# Mutations in a minibinder against a PolC-type DNA polymerase III

The binder covered a surface of the PolC-type DNA polymerase III from Propionibacteriaceae where several arginines, a few acidic residues and some hydrophobic side chains lay close together. The 63-residue starting design met this surface mainly through its second and third helices. All structures and binding outcomes described here came from computational prediction, not from experiment.

Target sequence: MTTFTAIDFETANRERASACSIAAVTMDEEGRVIEEKAHLLHPPAGKDSFHPMNISIHGILPVEVADAPGWEDVVDEYLEMIGDGPVVAHNMAFDFSVWNALAATLGTPTLDGPRLCTYRTAQRLLGWQRGTMKLDQVFRHYFPGETFSHHRADADALACARILVAEIADAGVTLDWLVDAMALPARKAAVR

Starting binder: NSEEVIEEALELLDEQSGNLSPEGYEYGLEIIKYLAEEYDLDDEEEAEDVFEIVDYFLDKLSR

Modelled complex:
């Protein structure tokens, strides 16, 4: 069974390691949800200030994560969920940078497998133009008349997963082809 | 080159400025500055990452 796992992080401030929420959705090529997982996170020490603009985006307050697990407490659950499959995000450059910054800060495992980006797929494979590829724009294109609770990690991860299936169908390719042709290389993102 | 990457990131922000509060615009500038300090903007792959991250935040900051 060919599956992928879409992820979405929310952050407390501009620092990439300030993750305060994670969600993941494992889905097959037909759009069937296999597994869903989400956690509020207490950001690492020294990176746990909440910027008002971040709060206005996602609605997560410092009090809500005061007793939440750290990423180090849950990362193995997400790695098990991902397994050997590709990981997907709508802006994978962002989510990968968060994962890498957490790994550097906490000593947790890196994300070493293939990575896909629904933004880059829209841009490079389907020919969409910059400024037209925001998550809600791409979602509305493929699912007109539907809505989702944009800016919640669980809703955004599910939207991203559904978009990937739609993009694969639109392009007339398979998930395996997309991984082979477009997966981002395993590289160390700049984290400091 | 890094000046061209920064100029293009600022153009992305300006294109979306009508959809941003003044506070959102100022935060967008802070994010671009932070990314310019953290990434090697002469590396094409890192420059692409910066554009994707900027576009990500502009989506989140839009009203």
């Amino acid at each position: 069974m060919t599956t992928f796992t879409a992820i979405d992080f929310e952050t407390a401030n501009r620092e990439r390691a300030s993750a305060c929420s994670i969600a993941a959705v494992t889905m097959d090529e037909e759009g069937r949800v296999i597994e869903e997982k989400a956690h509020l996170l207490h950001p690492p020490a020294g990176k746990d200030s909440f910027h008002p603009m971040n709060i206005s985006i996602h609605g997560i307050l410092p009090v809500e994560v005061a007793d939440a697990p750290g990423w180090e407490d849950v990362v193995d659950e997400y790695l098990e969920m991902i397994g050997d499959g590709p990981v997907v995000a709508h802006n994978m450059a962002f989510d990968f940078s968060v994962w890498n910054a957490l790994a550097a800060t906490l000593g947790t495992p890196t994300l070493d497998g293939p990575r896909l980006c629904t933004y880059r797929t829209a841009q490079r494979l389907l020919g969409w133009q910059r400024g037209t590829m925001k998550l809600d724009q791409v979602f509305r294109h493929y699912f007109p008349g539907e809505t989702f609770s944009h800016h919640r990690a669980d809703a955004d991860a599910l939207a991203c997963a559904r978009i990937l299936v739609a993009e694969i169908a639109d392009a007339g390719v398979t998930l395996d082809w997309l991984v082979d042709a477009m997966a981002l290389p395993a590289r160390k993102a700049a984290v400091r | 080159n890094s000046e061209e990457v920064i100029e293009e990131a600022l153009e992305l922000l300006d294109e979306q400025s009508g959809n941003l509060s003044p506070e959102g615009y100022e935060y967008g500038l802070e994010i671009i500055k932070y990314l310019a300090e953290e990434y090697d903007l002469d590396d094409e792959e890192e420059a692409e990452d910066v554009f994707e991250i900027v576009d990500y935040f502009l989506d989140k900051l839009s009203r």

Every mutation was made in the binder, and each mutant was compared with the template, the best design up to that point.

## Mutant 1

Ile53→Val + Lys60→Ile lowered the predicted affinity. In helix 3, Val53 kept the contacts with target Ala93 and Phe94. Ile60 still lay against target Ile57 and His151, but lost the lysine's salt bridges to target Glu10 and Asp156. A hydrophobic group beside these acids may have been unfavorable, although the smaller valine could also have contributed.

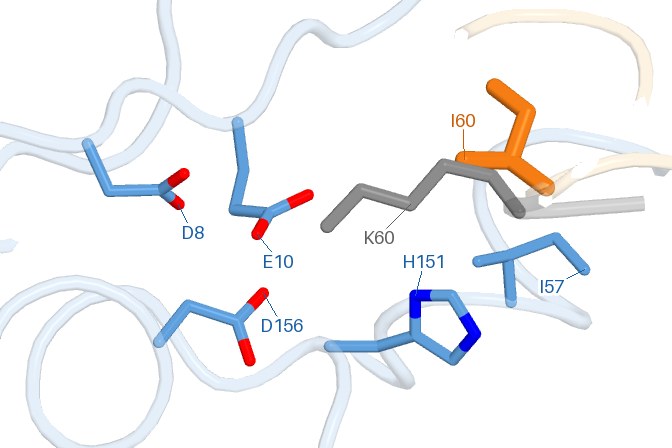
Lys60→Ile with target Glu10, Ile57, His151 and Asp156, showing the old side chain in gray, the new one in orange and target residues in blue. Only one of the repeated predictions is pictured each time, with dashes for its possible hydrogen bonds; the discussion ignores those that don't recur across predictions.

## Mutant 2

With Leu58→Tyr + Lys60→Leu, the design was expected to be a much weaker binder. Leu60 retained only target Ile57, giving up His151 and the salt bridges, and binder Tyr34 lost contact with target Arg14. Position 58, in helix 3, had no consistent target contact in either form, so any effect there was probably indirect.

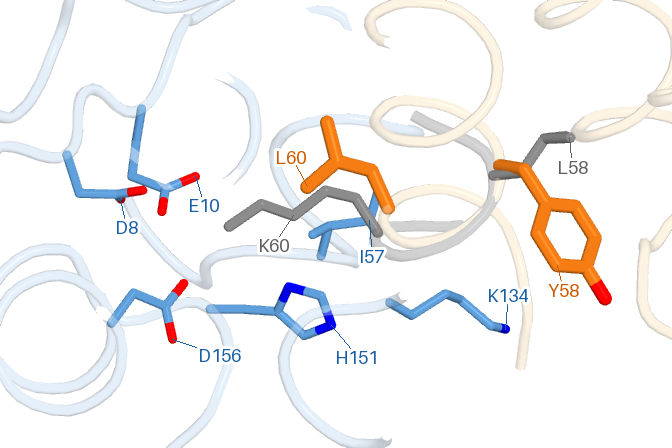
Lys60→Leu and Leu58→Tyr with target Glu10, Ile57, Lys134, His151 and Asp156.

## Mutant 3

Gly18→Asp + Lys60→Arg left the predicted affinity essentially unchanged. Arginine, also long and positively charged, reproduced the lysine's salt bridges and its contacts with target Ile57 and His151. Position 18, in helix 1, stayed off the interface. The starting design remained the template.

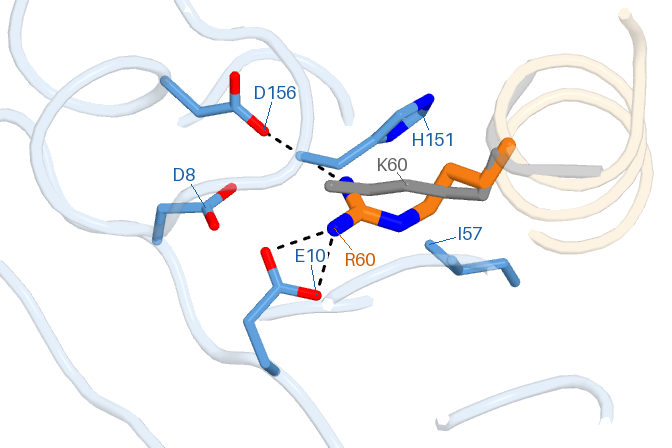
Lys60→Arg with target Glu10, Ile57, His151 and Asp156.

## Mutant 4

The predicted effect of Leu12→Ala + Leu58→Phe + Leu61→Lys was strongly negative. Shortening residue 12 removed its contact with target Arg130. Leu61 had rested on target Met53 and Ile57, whereas Lys61 touched Ile57 and His151, and Phe58 made no lasting contact. Binder Glu52 gained a hydrogen bond to the target Ala93 backbone, while Tyr34 left target Arg14. Lost hydrophobic contact was a plausible cause, as was the bulkier residue 58.

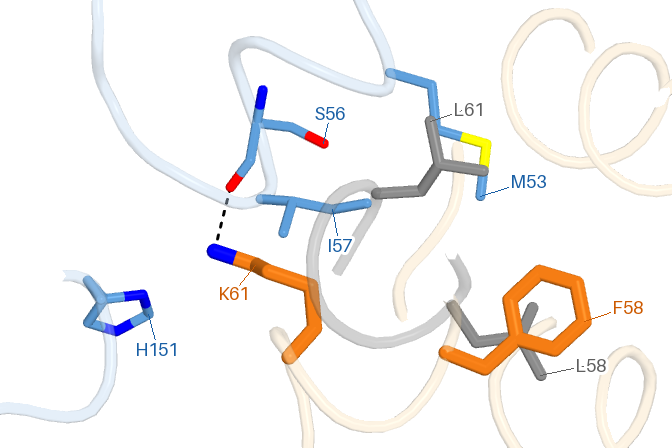
Leu61→Lys and Leu58→Phe with target Met53, Ser56, Ile57 and His151, the old binder superimposed on the new pose.

## Mutant 5

Glu45→Asp + Glu52→Asp gave a much higher predicted affinity. Both mutations shortened an acidic side chain in helix 3. Residue 45 traded its salt bridge with target Arg120 for contact with Arg187, including a backbone hydrogen bond. Asp52 kept its bonds to target Asn91 and Arg120, added a salt bridge to Arg130, and sat against Ala93 instead of Tyr119. Binder Asp55 also reached target Arg130, though Asp49 lost its bridge to Arg120. The shorter acids may have let the helix fit better among the arginines. This mutant became the template.

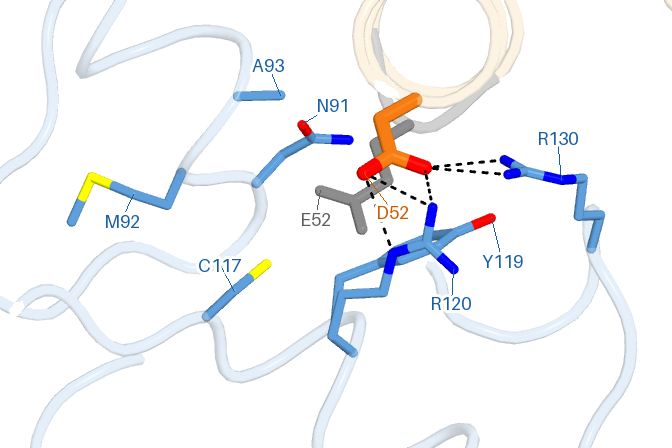
Glu52→Asp with target Asn91, Ala93, Tyr119, Arg120 and Arg130.

## Mutant 6

Phe57→Tyr + Leu58→Val was expected to make a stronger binder. Tyr57 preserved the aromatic contact with target Phe94, and Val58 stayed clear of the target, so the local contacts did not explain the gain. Elsewhere, binder Glu48 formed a salt bridge with target Arg124, Leu12 met Arg130, and Asp45 shifted its packing from Arg187 to Pro185, while Asp52 lost its bridge to Arg130. Both mutations were carried forward.

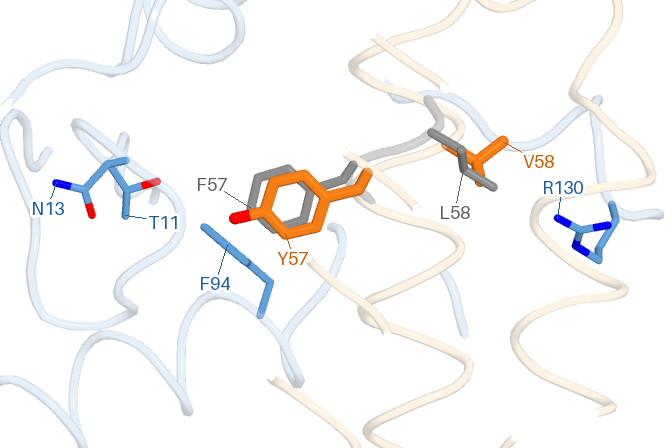
Phe57→Tyr and Leu58→Val with target Thr11, Asn13, Phe94 and Arg130.

## Mutant 7

After Leu35→Phe + Val58→Phe, predicted affinity was much lower. In helix 2, Phe35 pressed against target Arg16, which leucine had only grazed. New hydrogen bonds linked binder Tyr34 to the target Arg16 backbone and Tyr57 to Asn54, but contacts with target Arg14, Arg130 and Pro185 were lost. Phe58 again found no stable partner. An aromatic ring there might have disturbed the binder's own helix packing, though it was never tested alone.

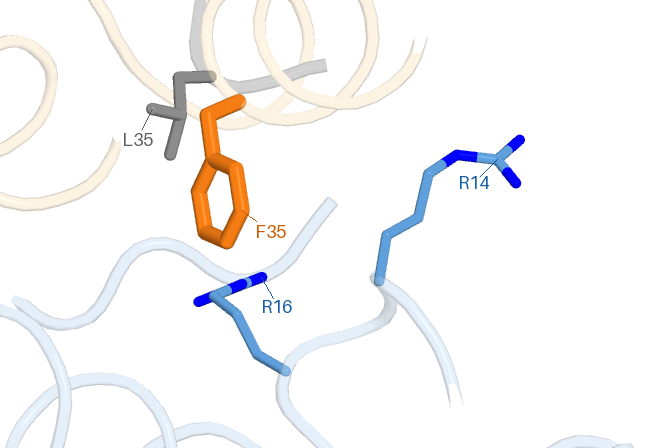
Leu35→Phe with target Arg14 and Arg16.

## Mutant 8

Asp45→Glu + Asp52→Glu had a negative predicted effect. Glu45 formed a salt bridge with target Arg187 but left Pro185. Glu52 still paired with target Arg120 but lost the backbone hydrogen bond to Asn91. Binder Lys60 regained target Glu10, while Glu30 parted from Arg14. Since the charges were unchanged, this reversal of mutant 5 suggested that side-chain length mattered at one or both positions.

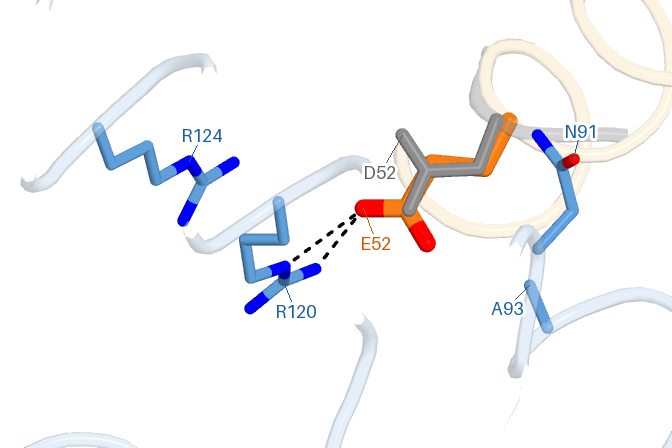
Asp52→Glu with target Asn91, Ala93, Arg120 and Arg124.

## Mutant 9

The Tyr39→Met + Tyr56→Leu mutant was expected to be a weaker binder. Loop residue 39 was marginal to the interface in both forms. Leu56 contacted target Asn91 and Phe94 as tyrosine had, but neighboring helix 3 residues lost contacts with target Tyr119 and Arg120, even as Asp45 gained a salt bridge to Arg187. The larger ring may have helped to position the helix.

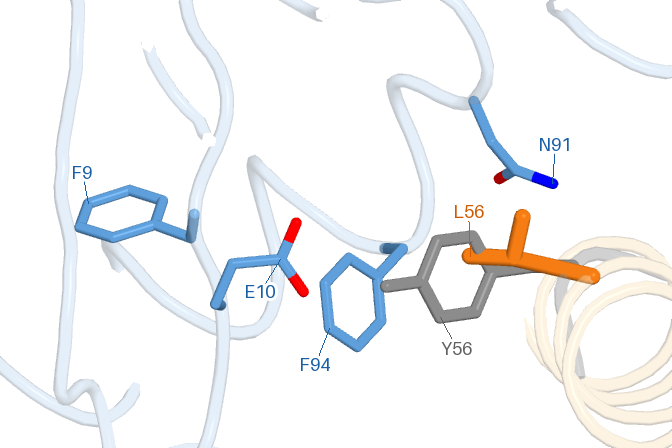
Tyr56→Leu with target Phe9, Glu10, Asn91 and Phe94.

## Mutant 10

For Leu12→Trp + Gly24→Ala, the predicted effect was neutral. The broad indole covered target Arg130 and Gly131, but the backbone hydrogen bond to Arg130 disappeared. In helix 2, Ala24 only brushed target Met53, as glycine had, and binder Glu23 moved against that methionine. Packing was lost at target Arg14 and Arg120, perhaps offsetting the gains. The template was retained.

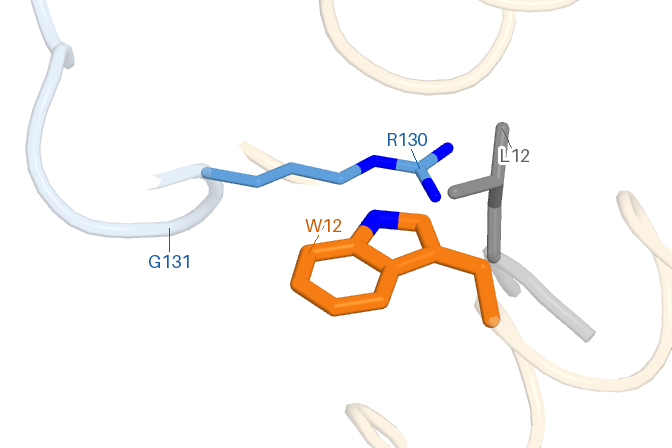
Leu12→Trp with target Arg130 and Gly131.

## Mutant 11

Asp59→Glu + Lys60→Leu sharply lowered the predicted affinity. Glu59 added target Tyr119 to its contact with Lys134. In this template Lys60 showed no salt bridge to lose, and leucine kept its contact with target Ile57. The losses lay nearby: binder Asp52, Asp55 and Leu61 no longer rested against target Arg120, Tyr119 and Ile57, respectively, suggesting that helix 3 sat less well.

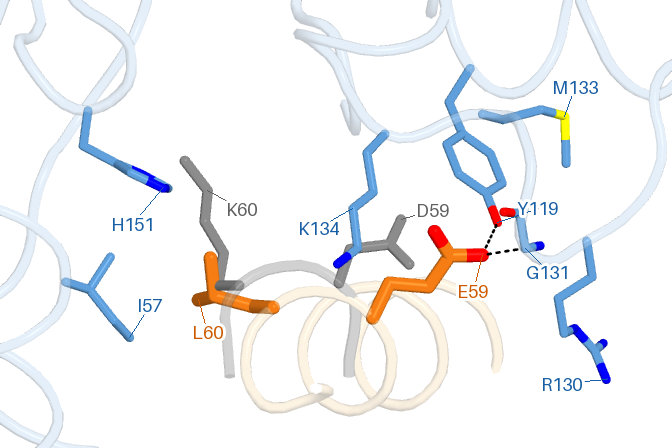
Asp59→Glu and Lys60→Leu with target Ile57, Tyr119, Arg130, Lys134 and His151.

## Mutant 12

Tyr27→Arg + Glu30→Phe was expected to produce a far weaker binder. In helix 2, Tyr27 had nestled among target Arg14, His51, Met53 and Asn54, hydrogen bonding to Asn54 and the Arg14 backbone. Glu30 had formed a salt bridge with target Arg14. The mutant could not be placed reliably on the target, so its contacts were unknown. Removing both anchors while bringing a positive charge toward Arg14 was a likely cause.

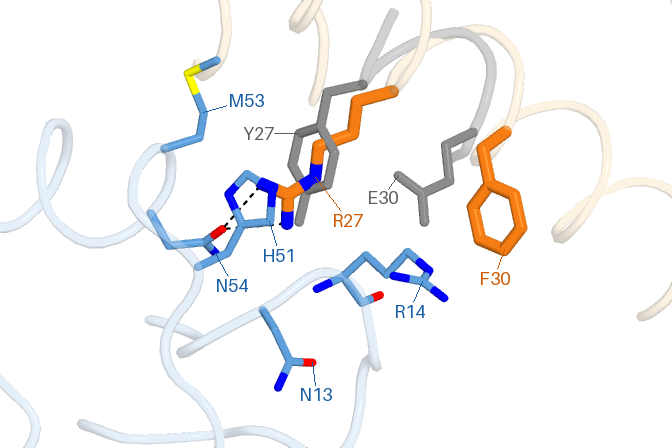
Tyr27→Arg and Glu30→Phe with target Arg14, His51, Met53 and Asn54.

## Mutant 13

Predicted affinity for Pro22→Asp + Glu23→Asp + Ser62→Ile was lower. Before and after, residue 22 had no persistent contact, residue 23 skimmed target Met53, and residue 62 skimmed target Lys134. Binder Asp45 and Asp52 lost packing against target Pro185 and Arg120, but the mutated sites offered no clear explanation.

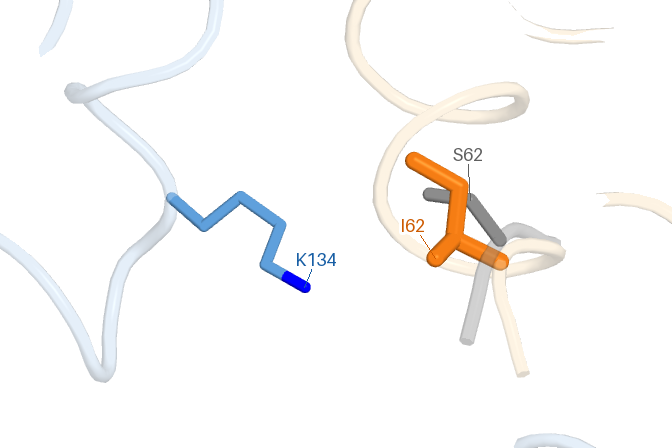
Ser62→Ile with target Lys134.

## Mutant 14

Leu12→Trp + Tyr34→Asp + Phe51→Gln had a positive predicted effect. Trp12 again spanned target Arg130 and Gly131. In helix 2, Asp34 replaced the tyrosine's hydrogen bond and packing at target Arg14 with a salt bridge. Gln51, in helix 3, just reached target Arg130. Binder Asp43 gained a salt bridge to target Lys188 and Tyr57 a hydrogen bond to Arg16, while Tyr27 lost its bond to the Arg14 backbone. Because Trp12 had brought no net gain in mutant 10, the other mutations may have mattered more. All three entered the template.

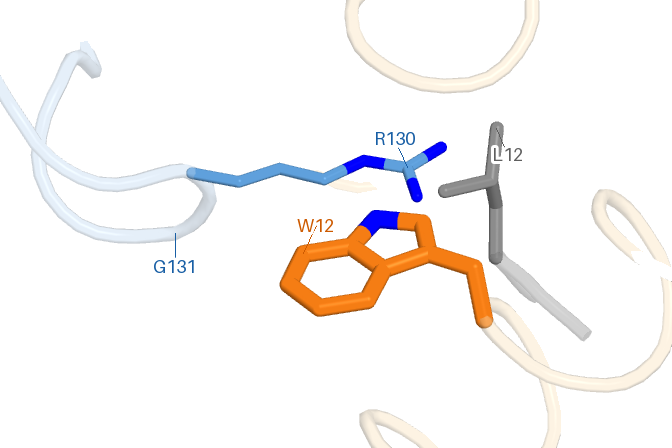
Leu12→Trp with target Arg130 and Gly131.

## Mutant 15

Tyr27→Trp + Asp45→Met + Asp52→Glu resulted in lower predicted affinity. Trp27 kept the packing at target Arg14, His51 and Met53 but lacked the hydrogen bond to Asn54. Met45 lost touch with target Pro185. Glu52 held its bonds to target Asn91 and Arg120 and added one to the Ala93 backbone, yet the recently gained links to target Lys188 and Arg16 vanished. Any of the three mutations could have been responsible.

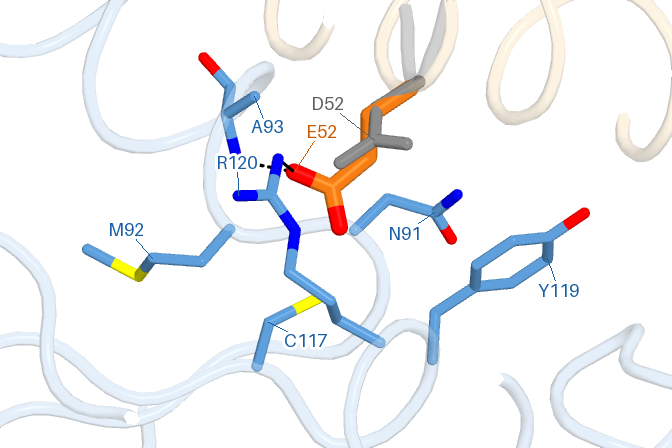
Asp52→Glu with target Asn91, Ala93, Tyr119 and Arg120.

## Mutant 16

With Glu30→Tyr + Leu35→Asp + Lys60→Ser, predicted affinity stayed about the same. Tyr30 touched target Arg14 without the former salt bridge. Asp35 paired with target Arg16, which lost its bonds to binder Glu38 and Tyr57. Ser60 kept target Ile57 but not Asp156. A positive charge at position 60 therefore appeared dispensable, at least in this combination. The template did not change.

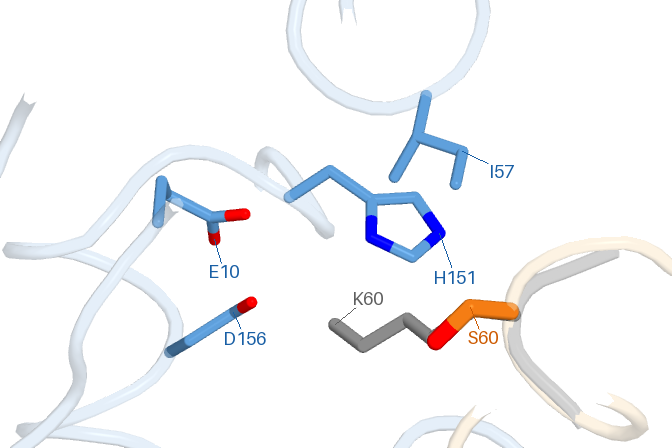
Lys60→Ser with target Glu10, Ile57, His151 and Asp156.

## The final design and the target's preferences

Mutant 14 was the best design overall, with a confidently modelled interface and a much higher predicted affinity than the start. It carried Leu12→Trp + Tyr34→Asp + Glu45→Asp + Phe51→Gln + Glu52→Asp + Phe57→Tyr + Leu58→Val.

Final binder: NSEEVIEEALEWLDEQSGNLSPEGYEYGLEIIKDLAEEYDLDDEDEAEDVQDIVDYYVDKLSR

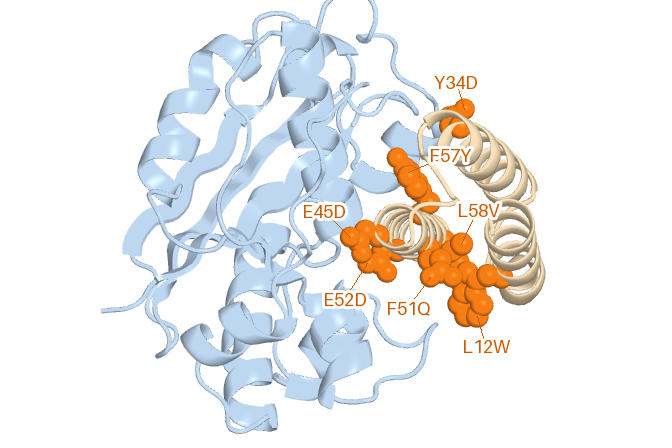
The final complex, with the target in pale blue, the binder in pale orange and side chains that differ from the start as orange spheres.

The predictions favored a binder that met the target's arginines with acidic side chains. Binder Glu30 and Asp34 paired with target Arg14, Glu38 with Arg16, Glu48, Asp49 and Asp52 with Arg120, and Glu8 and Asp55 with Arg130. The clearest preference was for aspartate over glutamate at binder positions 45 and 52, taken as a pair.

Aromatic and aliphatic residues completed the modelled interface. Binder Ile53, Tyr56 and Tyr57 surrounded target Phe94, Leu61 met Met53, and leucine or tryptophan at position 12 covered Arg130. Tyrosine was favored at binder position 27, where it could both contact target His51 and Met53 and hydrogen bond to Asn54.

Binder position 60 accepted lysine, arginine or serine, whereas every mutant with leucine or isoleucine there was predicted to bind more weakly. The same held for aromatic residues at position 58 and for replacements of Tyr27. Because mutations always came in groups, these were trends rather than isolated effects, but the predictions favored avoiding all three kinds of change.